# A Nanobody on a Helical Face: Reading the Interface Change by Change

One tyrosine stands out on the surface we're looking at today. It is the only aromatic residue at the site, and it sits on a helix among acids, alanines and a threonine. The protein that carries it is an unannotated one from an Actinomycetes bacterium, and our binder is a nanobody, a single antibody domain that reaches its target mostly through three loops.

Everything here, structures and outcomes alike, comes from computation; nothing has been measured in the laboratory.

Target sequence: MIERIRTQGALGASGYIMMKMNSLVDPEIIDELYAAATAGAKIDLIVRGICCLRPGVPGLSEGIRVRSIVGRFLEHSRIYKFGADPTSAEYLIGSADMMPRNLDRRVEAITPITDPRLCSRLEEILTIELDDDVLAWSLGADGDWSKVPTTRGVDTHATLGQRTRQRSLTS

Starting nanobody sequence: EVQLVESGGGQVETGGSLRLSCQASGSILRLKIMAWFRQRPGKEREFVATILIDDGITTYGSSVKGRFTISRDNAKSTVYLQMNSLKPEDTAVYYCYALRRGIESWGQGTQVTVSS

A model of the two together, with the target as the first chain:
């Protein structure tokens, strides 16, 4: 995880990180995300629970945006994307089986996904969750959550459900 | 919880130079990020320069890039801001900043005044 974050930070403005997770509390991961953003990478985080990272702080985390999606469609999934171009980005999924531990370390099993069809589905999920303006809340630099204004009506749960049904009808 | 003490502020004419110092308590090798911020009169605090301690990568605010240089001396636990080609709009209180394990530390600030 940390090495992948550093790799994107080394790309500066060309670096991109997307993470969907339940909680972000690990001080080492948080520090590496700040460092990558400071180096110029863009970082999108979807965090359902506690987020100890402060996004939008000038000079530290201006390139970091944090959202929470209120819904249960994919609440146990952990999805990680490293790289901006969907055709060359690395996608990984995580397990929720080792959190937290009595040694103050979190252990998560992380599996790279290389099947292009699965990567396309992961990209679709992440895109819809970043576009959500019905269920989404945005975290500010002050630590307060505020509702993302609804303008387009993109609902993560409804949109993903509809696309699943469409694929079933055409296959 | 790193203690940070800035020094080197003062008054200088347009086109002049100043070097700010920020001494940290303990070794800066344990820190992740050190940075300089400034607050100009009537403005919000703004980013000036950052150094990543692990690899020495530096980043600058657009208004100071090419004129200011951030550097460090690990043995003295000190970070510097070399300010060249100073302009009246660089007049501000300059703050040192450090980050380790999600904990932010700020210095008390040092005044820089650039006269026309």
């Amino acid at each position: 995880m940390i090495e992948r974050i550093r790799t994107q930070g080394a790309l500066g403005a060309s670096g991109y990180i997307m993470m969907k997770m339940n909680s972000l509390v690990d001080p080492e991961i948080i520090d590496e995300l700040y460092a990558a953003a400071t180096a110029g990478a863009k970082i999108d985080l979807i965090v359902r629970g506690i987020c100890c990272l402060r996004p939008g702080v000038p000079g530290l985390s201006e390139g970091i945006r944090v959202r929470s999606i209120v819904g249960r469609f994919l609440e146990h999934s952990r999805i990680y994307k490293f790289g901006a171009d969907p055709t060359s980005a690395e996608y990984l999924i995580g397990s929720a089986d080792m959190m937290p531990r009595n040694l103050d370390r979190r252990v998560e099993a992380i599996t790279p996904i290389t099947d292009p069809r699965l990567c396309s589905r992961l990209e679709e999920i992440l895109t819809i969750e970043l576009d959500d303006d019905v269920l989404a809340w945005s975290l500010g630099a002050d630590g307060d959550w505020s509702k993302v204004p609804t303008t387009r009506g993109v609902d993560t749960h409804a949109t993903l459900g509809q696309r699943t049904r469409q694929r079933s009808l055409t296959s | 919880e790193v203690q940070l003490v800035e020094s080197g502020g003062g008054q200088v004419e347009t086109g002049g130079s100043l070097r700010l110092s920020c001494q940290a308590s303990g070794s800066i090798l344990r820190l992740k990020i050190m940075a300089w911020f400034r607050q100009r009169p009537g403005k919000e605090r703004e980013f000036v320069a950052t150094i990543l301690i692990d690899d020495g990568i530096t980043t600058y605010g657009s208004s100071v890039k090419g004129r200011f240089t951030i550097s460090r001396d690990n043995a003295k636990s000190t970070v510097y801001l070399q300010m060249n080609s100073l302009k009246p709009e660089d007049t501000a209180v300059y703050y040192c900043y450090a980050l380790r394990r999600g904990i932010e530390s700020w210095g008390q600030g040092t005044q820089v005044t650039v006269s026309s």

Numbering simply runs along each chain, with no antibody scheme. The tyrosine is the target's Tyr34. Around it, the target offers three acids, Glu28, Asp31 and Glu32, a basic Arg6, and small residues at Ala35, Thr38 and Ala39. Pro27 and Ile30 add greasy surface, and Arg54 waits on a loop nearby. In the starting model, the binder's Ile33 and Leu99 both rest against Tyr34.

Each mutant is compared with the reference, meaning the best design so far. As each change comes up, try to call it before I do.

## The third loop, near Glu28 and Arg54

We begin with R101L. In the starting design, the binder's Arg101 touches the target's Pro27, forms a salt bridge with Glu28, and hydrogen-bonds to Asp31 through its own backbone. Leucine cannot keep that salt bridge.

R101L in the binder is expected to raise affinity for the target, and it becomes the reference. The new Leu101 lies against Glu28 and keeps the backbone hydrogen bond to Asp31. The contact list alone doesn't explain the gain, though an uncharged, greasy side chain may simply suit this spot better.

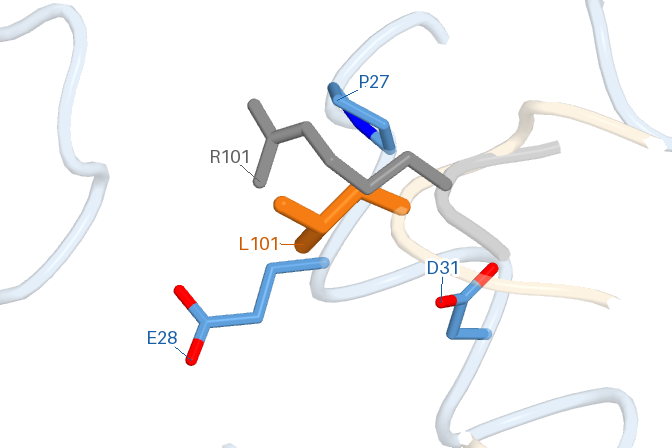
R101L in close-up, with the old side chain in gray, the new one in orange and the target's Pro27, Glu28 and Asp31 in blue. Dashes in these pictures mark polar contacts in a single prediction; the text goes by what most predictions agree on, which may be fewer bonds.

Next, E104P. The binder's Glu104 makes a salt bridge with the target's Arg54, pairing opposite charges at the edge of the site.

Once E104P is introduced, the interaction between this binder and the target is predicted to weaken, and by a large margin. The reference stays put. The model doesn't settle on a reliable placement, so there are no new contacts to read. Proline has no charge to offer Arg54, which probably contributes.

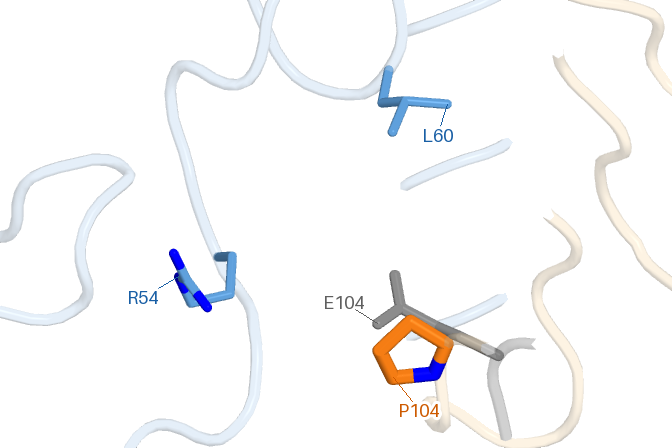
E104P in close-up, with the target's Arg54 and Leu60.

## The second loop at Ala35, and the third loop again

Now L52V. The binder's Leu52 lies in the second loop, against the target's Ala35, Thr38 and Ala39. Valine is also greasy, only a little smaller.

Engineered into the reference, the L52V mutation is predicted to loosen binding to the target, again by a large margin, and it is set aside. No trustworthy placement comes out of the model. Valine's shorter reach may leave this contact underfilled, but that is an inference from size alone.

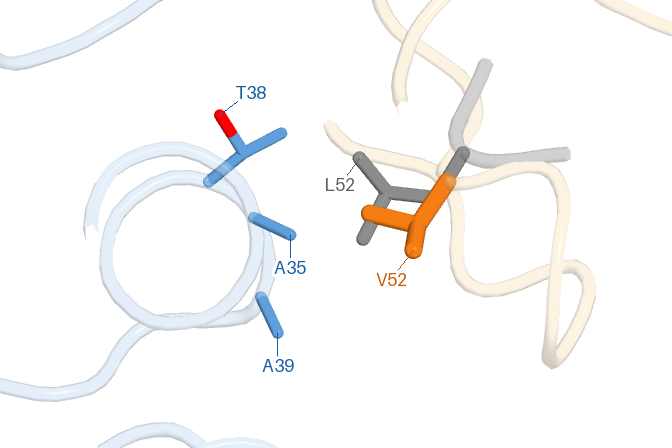
L52V in close-up, with the target's Ala35, Thr38 and Ala39.

Back in the third loop we have G102I. The binder's Gly102 has no side chain to speak of; its contribution is a backbone hydrogen bond to the target's Asp31.

G102I is expected to raise the binder's affinity for the target, and it is carried forward. Ile102 keeps the backbone hydrogen bond and now also touches Pro27 and Ile30. Greasy surface meeting greasy surface is the likely reason.

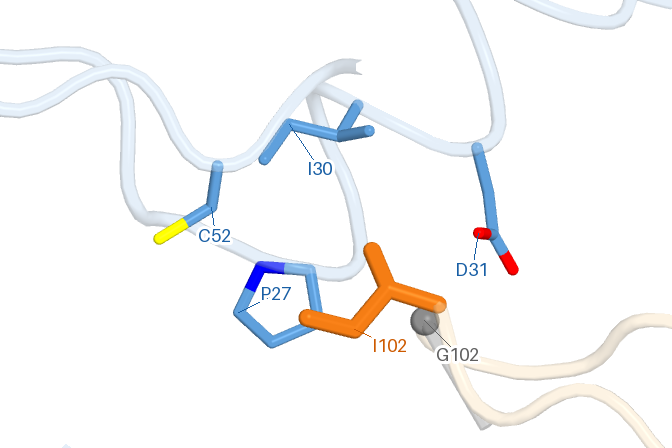
G102I in close-up, with the target's Pro27, Ile30, Asp31 and Cys52.

## The first loop among the acids, and its acidic neighbor

K32R swaps one positive charge for another. The binder's Lys32 sits against the target's Asp31, Glu32 and Ala35 and forms a salt bridge with Glu32. It also lies near Arg6, a charge of its own sign.

With K32R introduced, the interaction between binder and target is predicted to strengthen, and arginine joins the reference. Yet Arg32 makes the same set of contacts as the lysine did, including the uneasy closeness to Arg6. The contacts therefore don't account for the gain.

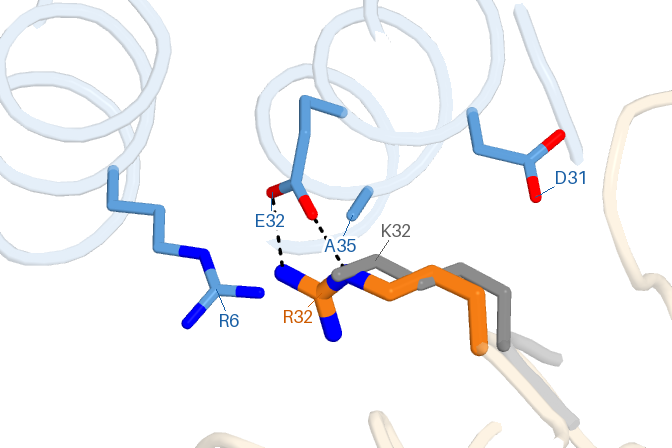
K32R in close-up, with the target's Arg6, Asp31, Glu32 and Ala35.

D55L takes us to the second loop. The binder's Asp55 has only a marginal contact with the target's Arg6. Its neighbor, the binder's Asp54, does more, with a salt bridge to that same arginine.

Put into the reference, D55L is predicted to loosen binding to the target, so the aspartate stays. Leu55 finds no lasting contact. Asp54 loses its salt bridge with Arg6, along with its closeness to the like-charged Glu32, while the binder's Phe47 picks up Pro58. Removing a negative charge near Arg6 plausibly hurts.

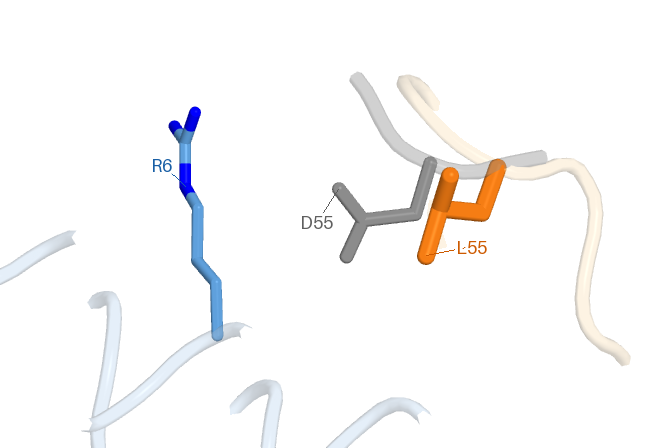
D55L in close-up, with the target's Arg6.

R32D returns to the first loop and reverses the charge there. Arg32 is the residue we have just seen bridging to Glu32 and resting against Asp31 and Ala35.

R32D in the binder is expected to lower affinity for the target, and steeply. The reference keeps its arginine. The model gives no dependable placement, so new contacts can't be read. The simplest inference is charge: an aspartate here would face the target's own acids.

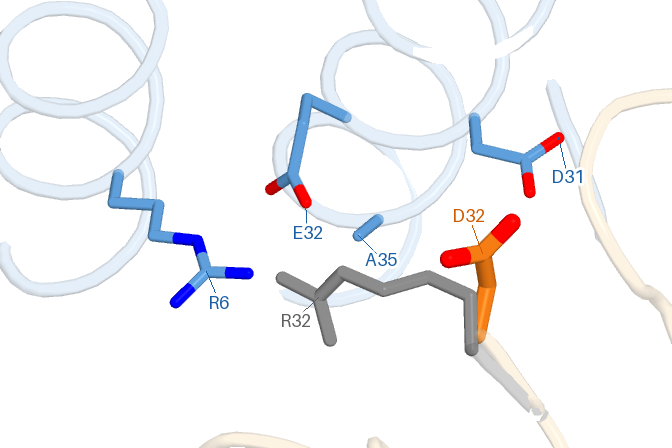
R32D in close-up, laid onto the earlier design's pose, with the target's Arg6, Asp31, Glu32 and Ala35.

## The second loop along Ala35 and Ala39

L52F offers position 52 a larger, aromatic side chain. In the present reference, the binder's Leu52 rests against the target's Ala35.

With L52F in place, the interaction between this binder and the target is predicted to weaken greatly, and the change is dropped. The binder takes up a different pose, in which Phe52 meets Asn22, Arg48 and Gly49 instead. The phenylalanine may be too bulky for the original arrangement.

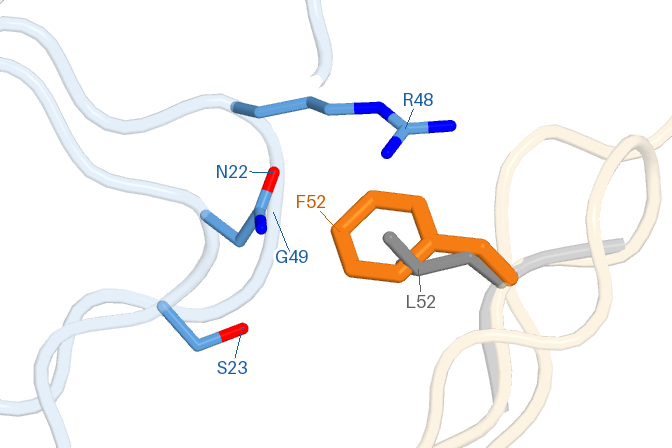
L52F in close-up, with the old binder laid onto the new pose and the target's Asn22, Ser23, Arg48 and Gly49.

I57Y also trades a greasy side chain for an aromatic one. The binder's Ile57 touches the target's Ala39.

Engineered into the reference, I57Y is predicted to loosen binding to the target, and isoleucine stays. Tyr57 still touches Ala39, but the binder's Thr59 loses its side-chain hydrogen bond to the backbone of Thr38. A bulkier side chain may disturb its surroundings here, though one lost bond is thin evidence.

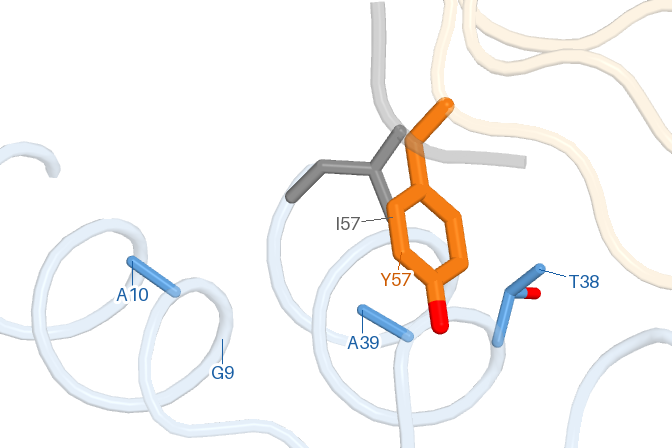
I57Y in close-up, with the target's Gly9, Ala10, Thr38 and Ala39.

## Arg32 once more, then the tip and edge of the third loop

R32Y removes the positive charge but keeps a large side chain. The arginine it replaces holds the salt bridge to the target's Glu32 and touches Asp31 and Ala35.

R32Y is expected to lower affinity for the target by a wide margin, and the reference is unchanged. Once more the model yields no placement worth interpreting. Tyrosine has size but no positive charge to set against the acids, a likely handicap.

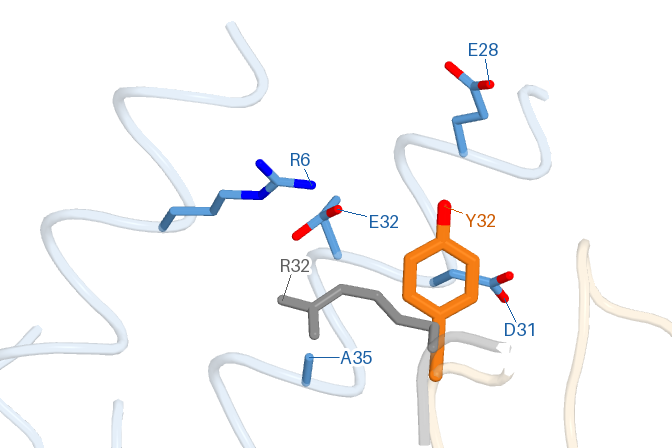
R32Y in close-up, with the target's Arg6, Glu28, Asp31, Glu32 and Ala35.

I103R puts a long, charged side chain in the third loop. The binder's Ile103 has no lasting contact with the target.

Once I103R is introduced, the interaction between binder and target is predicted to persist essentially unaltered. With no gain, the change isn't adopted. Arg103 makes no lasting contact either, which fits a side chain that plays little part in the interface.

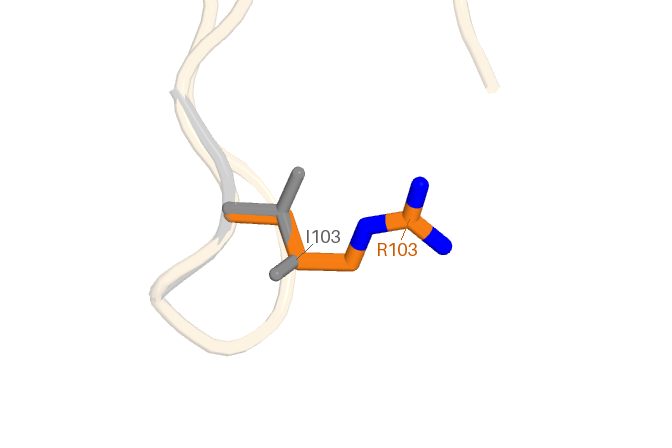
I103R in close-up, with no target residue near enough to be drawn.

E104P now comes back, this time on a reference that also carries Ile102 and Arg32. As before, the binder's Glu104 pairs with the target's Arg54.

In this setting, the E104P mutation is again predicted to loosen binding to the target, plainly though less drastically than before. Glutamate stays. Pro104 has no lasting contact, and the binder's Leu99 loses its touch on Asp31. The missing charge opposite Arg54 remains a reasonable explanation.

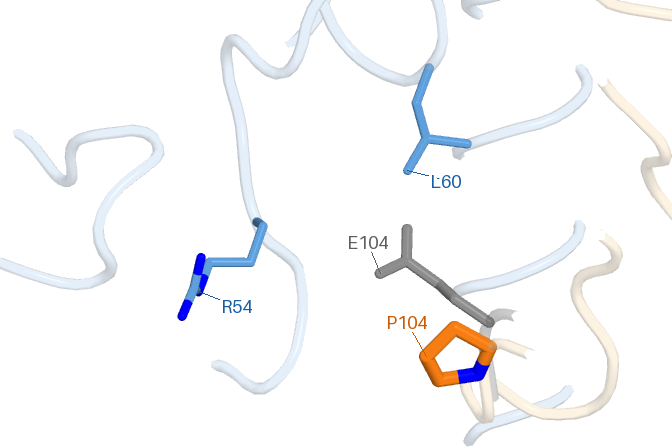
E104P in close-up on the later reference, with the target's Arg54 and Leu60.

L101T tests a smaller, more polar side chain at position 101. The binder's Leu101 now lies against the target's Pro27 and Glu28, with its backbone hydrogen-bonded to Asp31.

L101T in the binder is expected to lower affinity for the target severely, so leucine holds its place. No reliable placement emerges. Threonine brings less greasy surface than leucine, which may be the trouble.

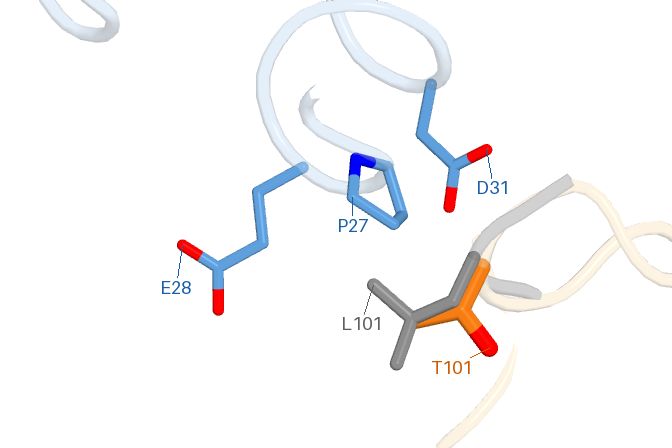
L101T in close-up, with the target's Pro27, Glu28 and Asp31.

L101K makes the opposite kind of offer at the same position: a long side chain whose positive charge could answer the target's Glu28.

With L101K introduced, the interaction between this binder and the target is nonetheless predicted to weaken, and the reference stands. Lys101 keeps every contact leucine had and adds the salt bridge with Glu28. The contacts don't explain the loss; perhaps the cost of burying a charge outweighs the bridge.

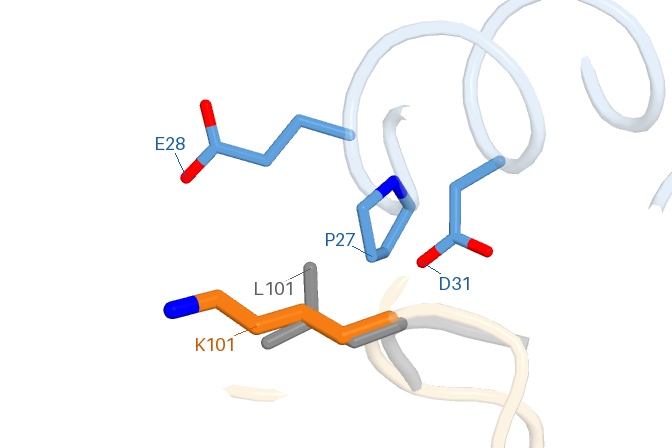
L101K in close-up, with the target's Pro27, Glu28 and Asp31.

## Leu52, Ile33 and Arg32 around the central helix

L52P brings proline to the second loop, where the binder's Leu52 rests against the target's Ala35.

Built into the reference, L52P is predicted to loosen binding to the target, and leucine remains. Pro52 finds no lasting contact. The binder's Asp54 also loses its salt bridge with Arg6 and its closeness to Glu32. Proline's stiff backbone may unsettle the loop, but the model doesn't prove it.

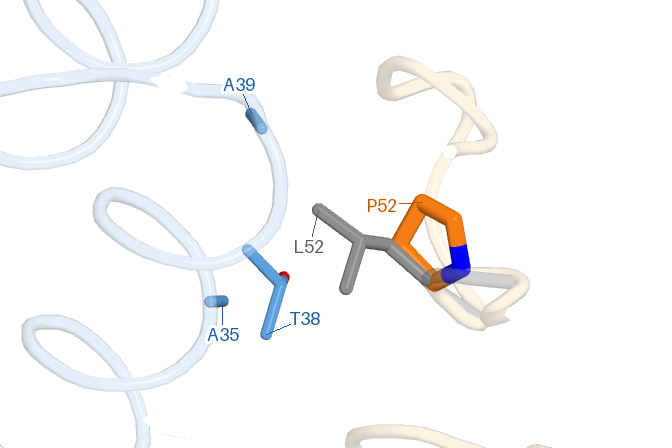
L52P in close-up, with the target's Ala35, Thr38 and Ala39.

I33V trims a side chain that lies against the tyrosine we opened on. The binder's Ile33 touches both Tyr34 and Ala35 of the target.

I33V is expected to lower affinity for the target, and isoleucine stays. Val33 makes no lasting contact. The binder's Ile57 lets go of Ala39, while its Phe37 gains Gly59. The smaller side chain probably gives up useful contact with Tyr34.

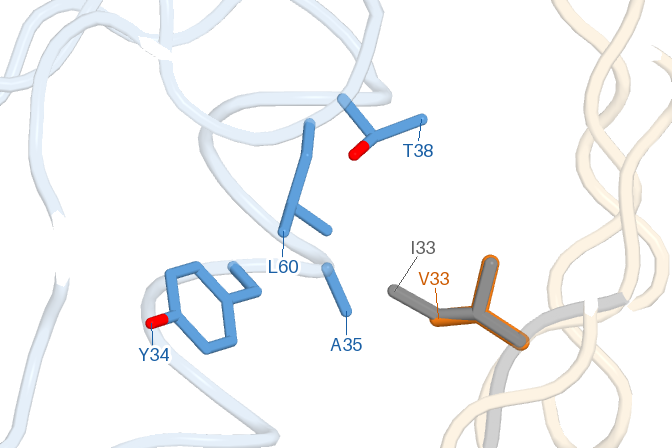
I33V in close-up, with the target's Tyr34, Ala35, Thr38 and Leu60.

R32L gives position 32 a greasy side chain in place of the arginine that bridges to the target's Glu32.

Once R32L is introduced, the interaction between the binder and the target is predicted to weaken sharply, and arginine is kept. The model again fails to settle on a placement. Leucine can't supply a positive charge to this acidic surface, which likely matters.

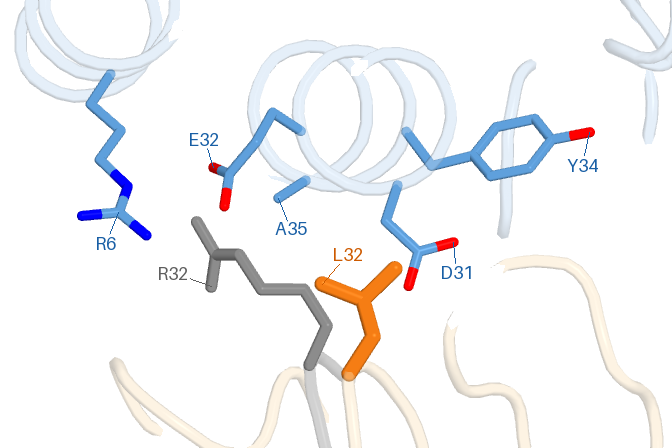
R32L in close-up, with the target's Arg6, Asp31, Glu32, Tyr34 and Ala35.

The best design overall is therefore the reference carrying R101L + G102I + K32R. It is predicted to bind far better than the starting nanobody, although the modelled interface earns only moderate confidence.

Final nanobody sequence: EVQLVESGGGQVETGGSLRLSCQASGSILRLRIMAWFRQRPGKEREFVATILIDDGITTYGSSVKGRFTISRDNAKSTVYLQMNSLKPEDTAVYYCYALRLIIESWGQGTQVTVSS

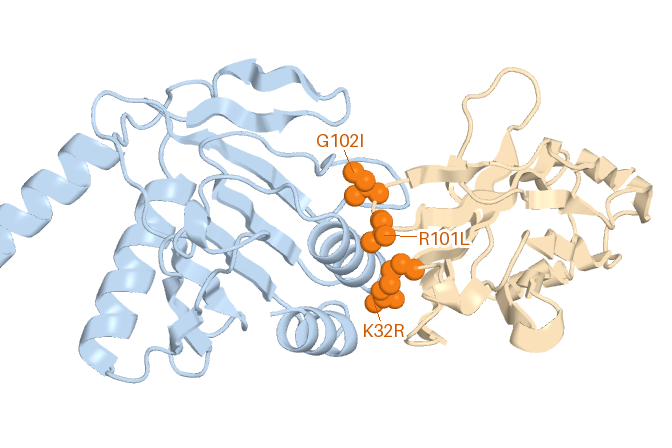
The whole final complex, with the target in pale blue, the binder in pale orange, and the side chains that differ from the start as orange spheres.

## What this target wants from a binder

The predictions favor a positive charge at binder position 32, facing the target's Asp31 and Glu32. Arginine is preferred to lysine, while aspartate, tyrosine and leucine all fare much worse.

At position 101, they favor leucine over arginine, lysine and threonine. A salt bridge with Glu28 is available there, but having it doesn't guarantee a better design. Next door, isoleucine at 102 is favored over glycine, plausibly because it adds contact with Pro27 and Ile30.

Facing the helix, leucine at 52 is favored over valine, phenylalanine and proline, so greasiness alone isn't enough; size and shape seem to count too. Isoleucine is favored at 33, beside Tyr34, and at 57, beside Ala39, though each was tested against just one alternative.

Acids appear to suit the positions near the target's arginines. Asp55 is favored over leucine near Arg6, and Glu104 over proline opposite Arg54. Since proline changes both charge and backbone, the second case can't tell us which matters more. Position 103 looks tolerant, at least of arginine.

What to avoid, then, is losing the positive charge at 32, placing a polar or charged side chain at 101, or resizing Leu52. These are leanings from a model, and only an experiment can say whether the nanobody binds.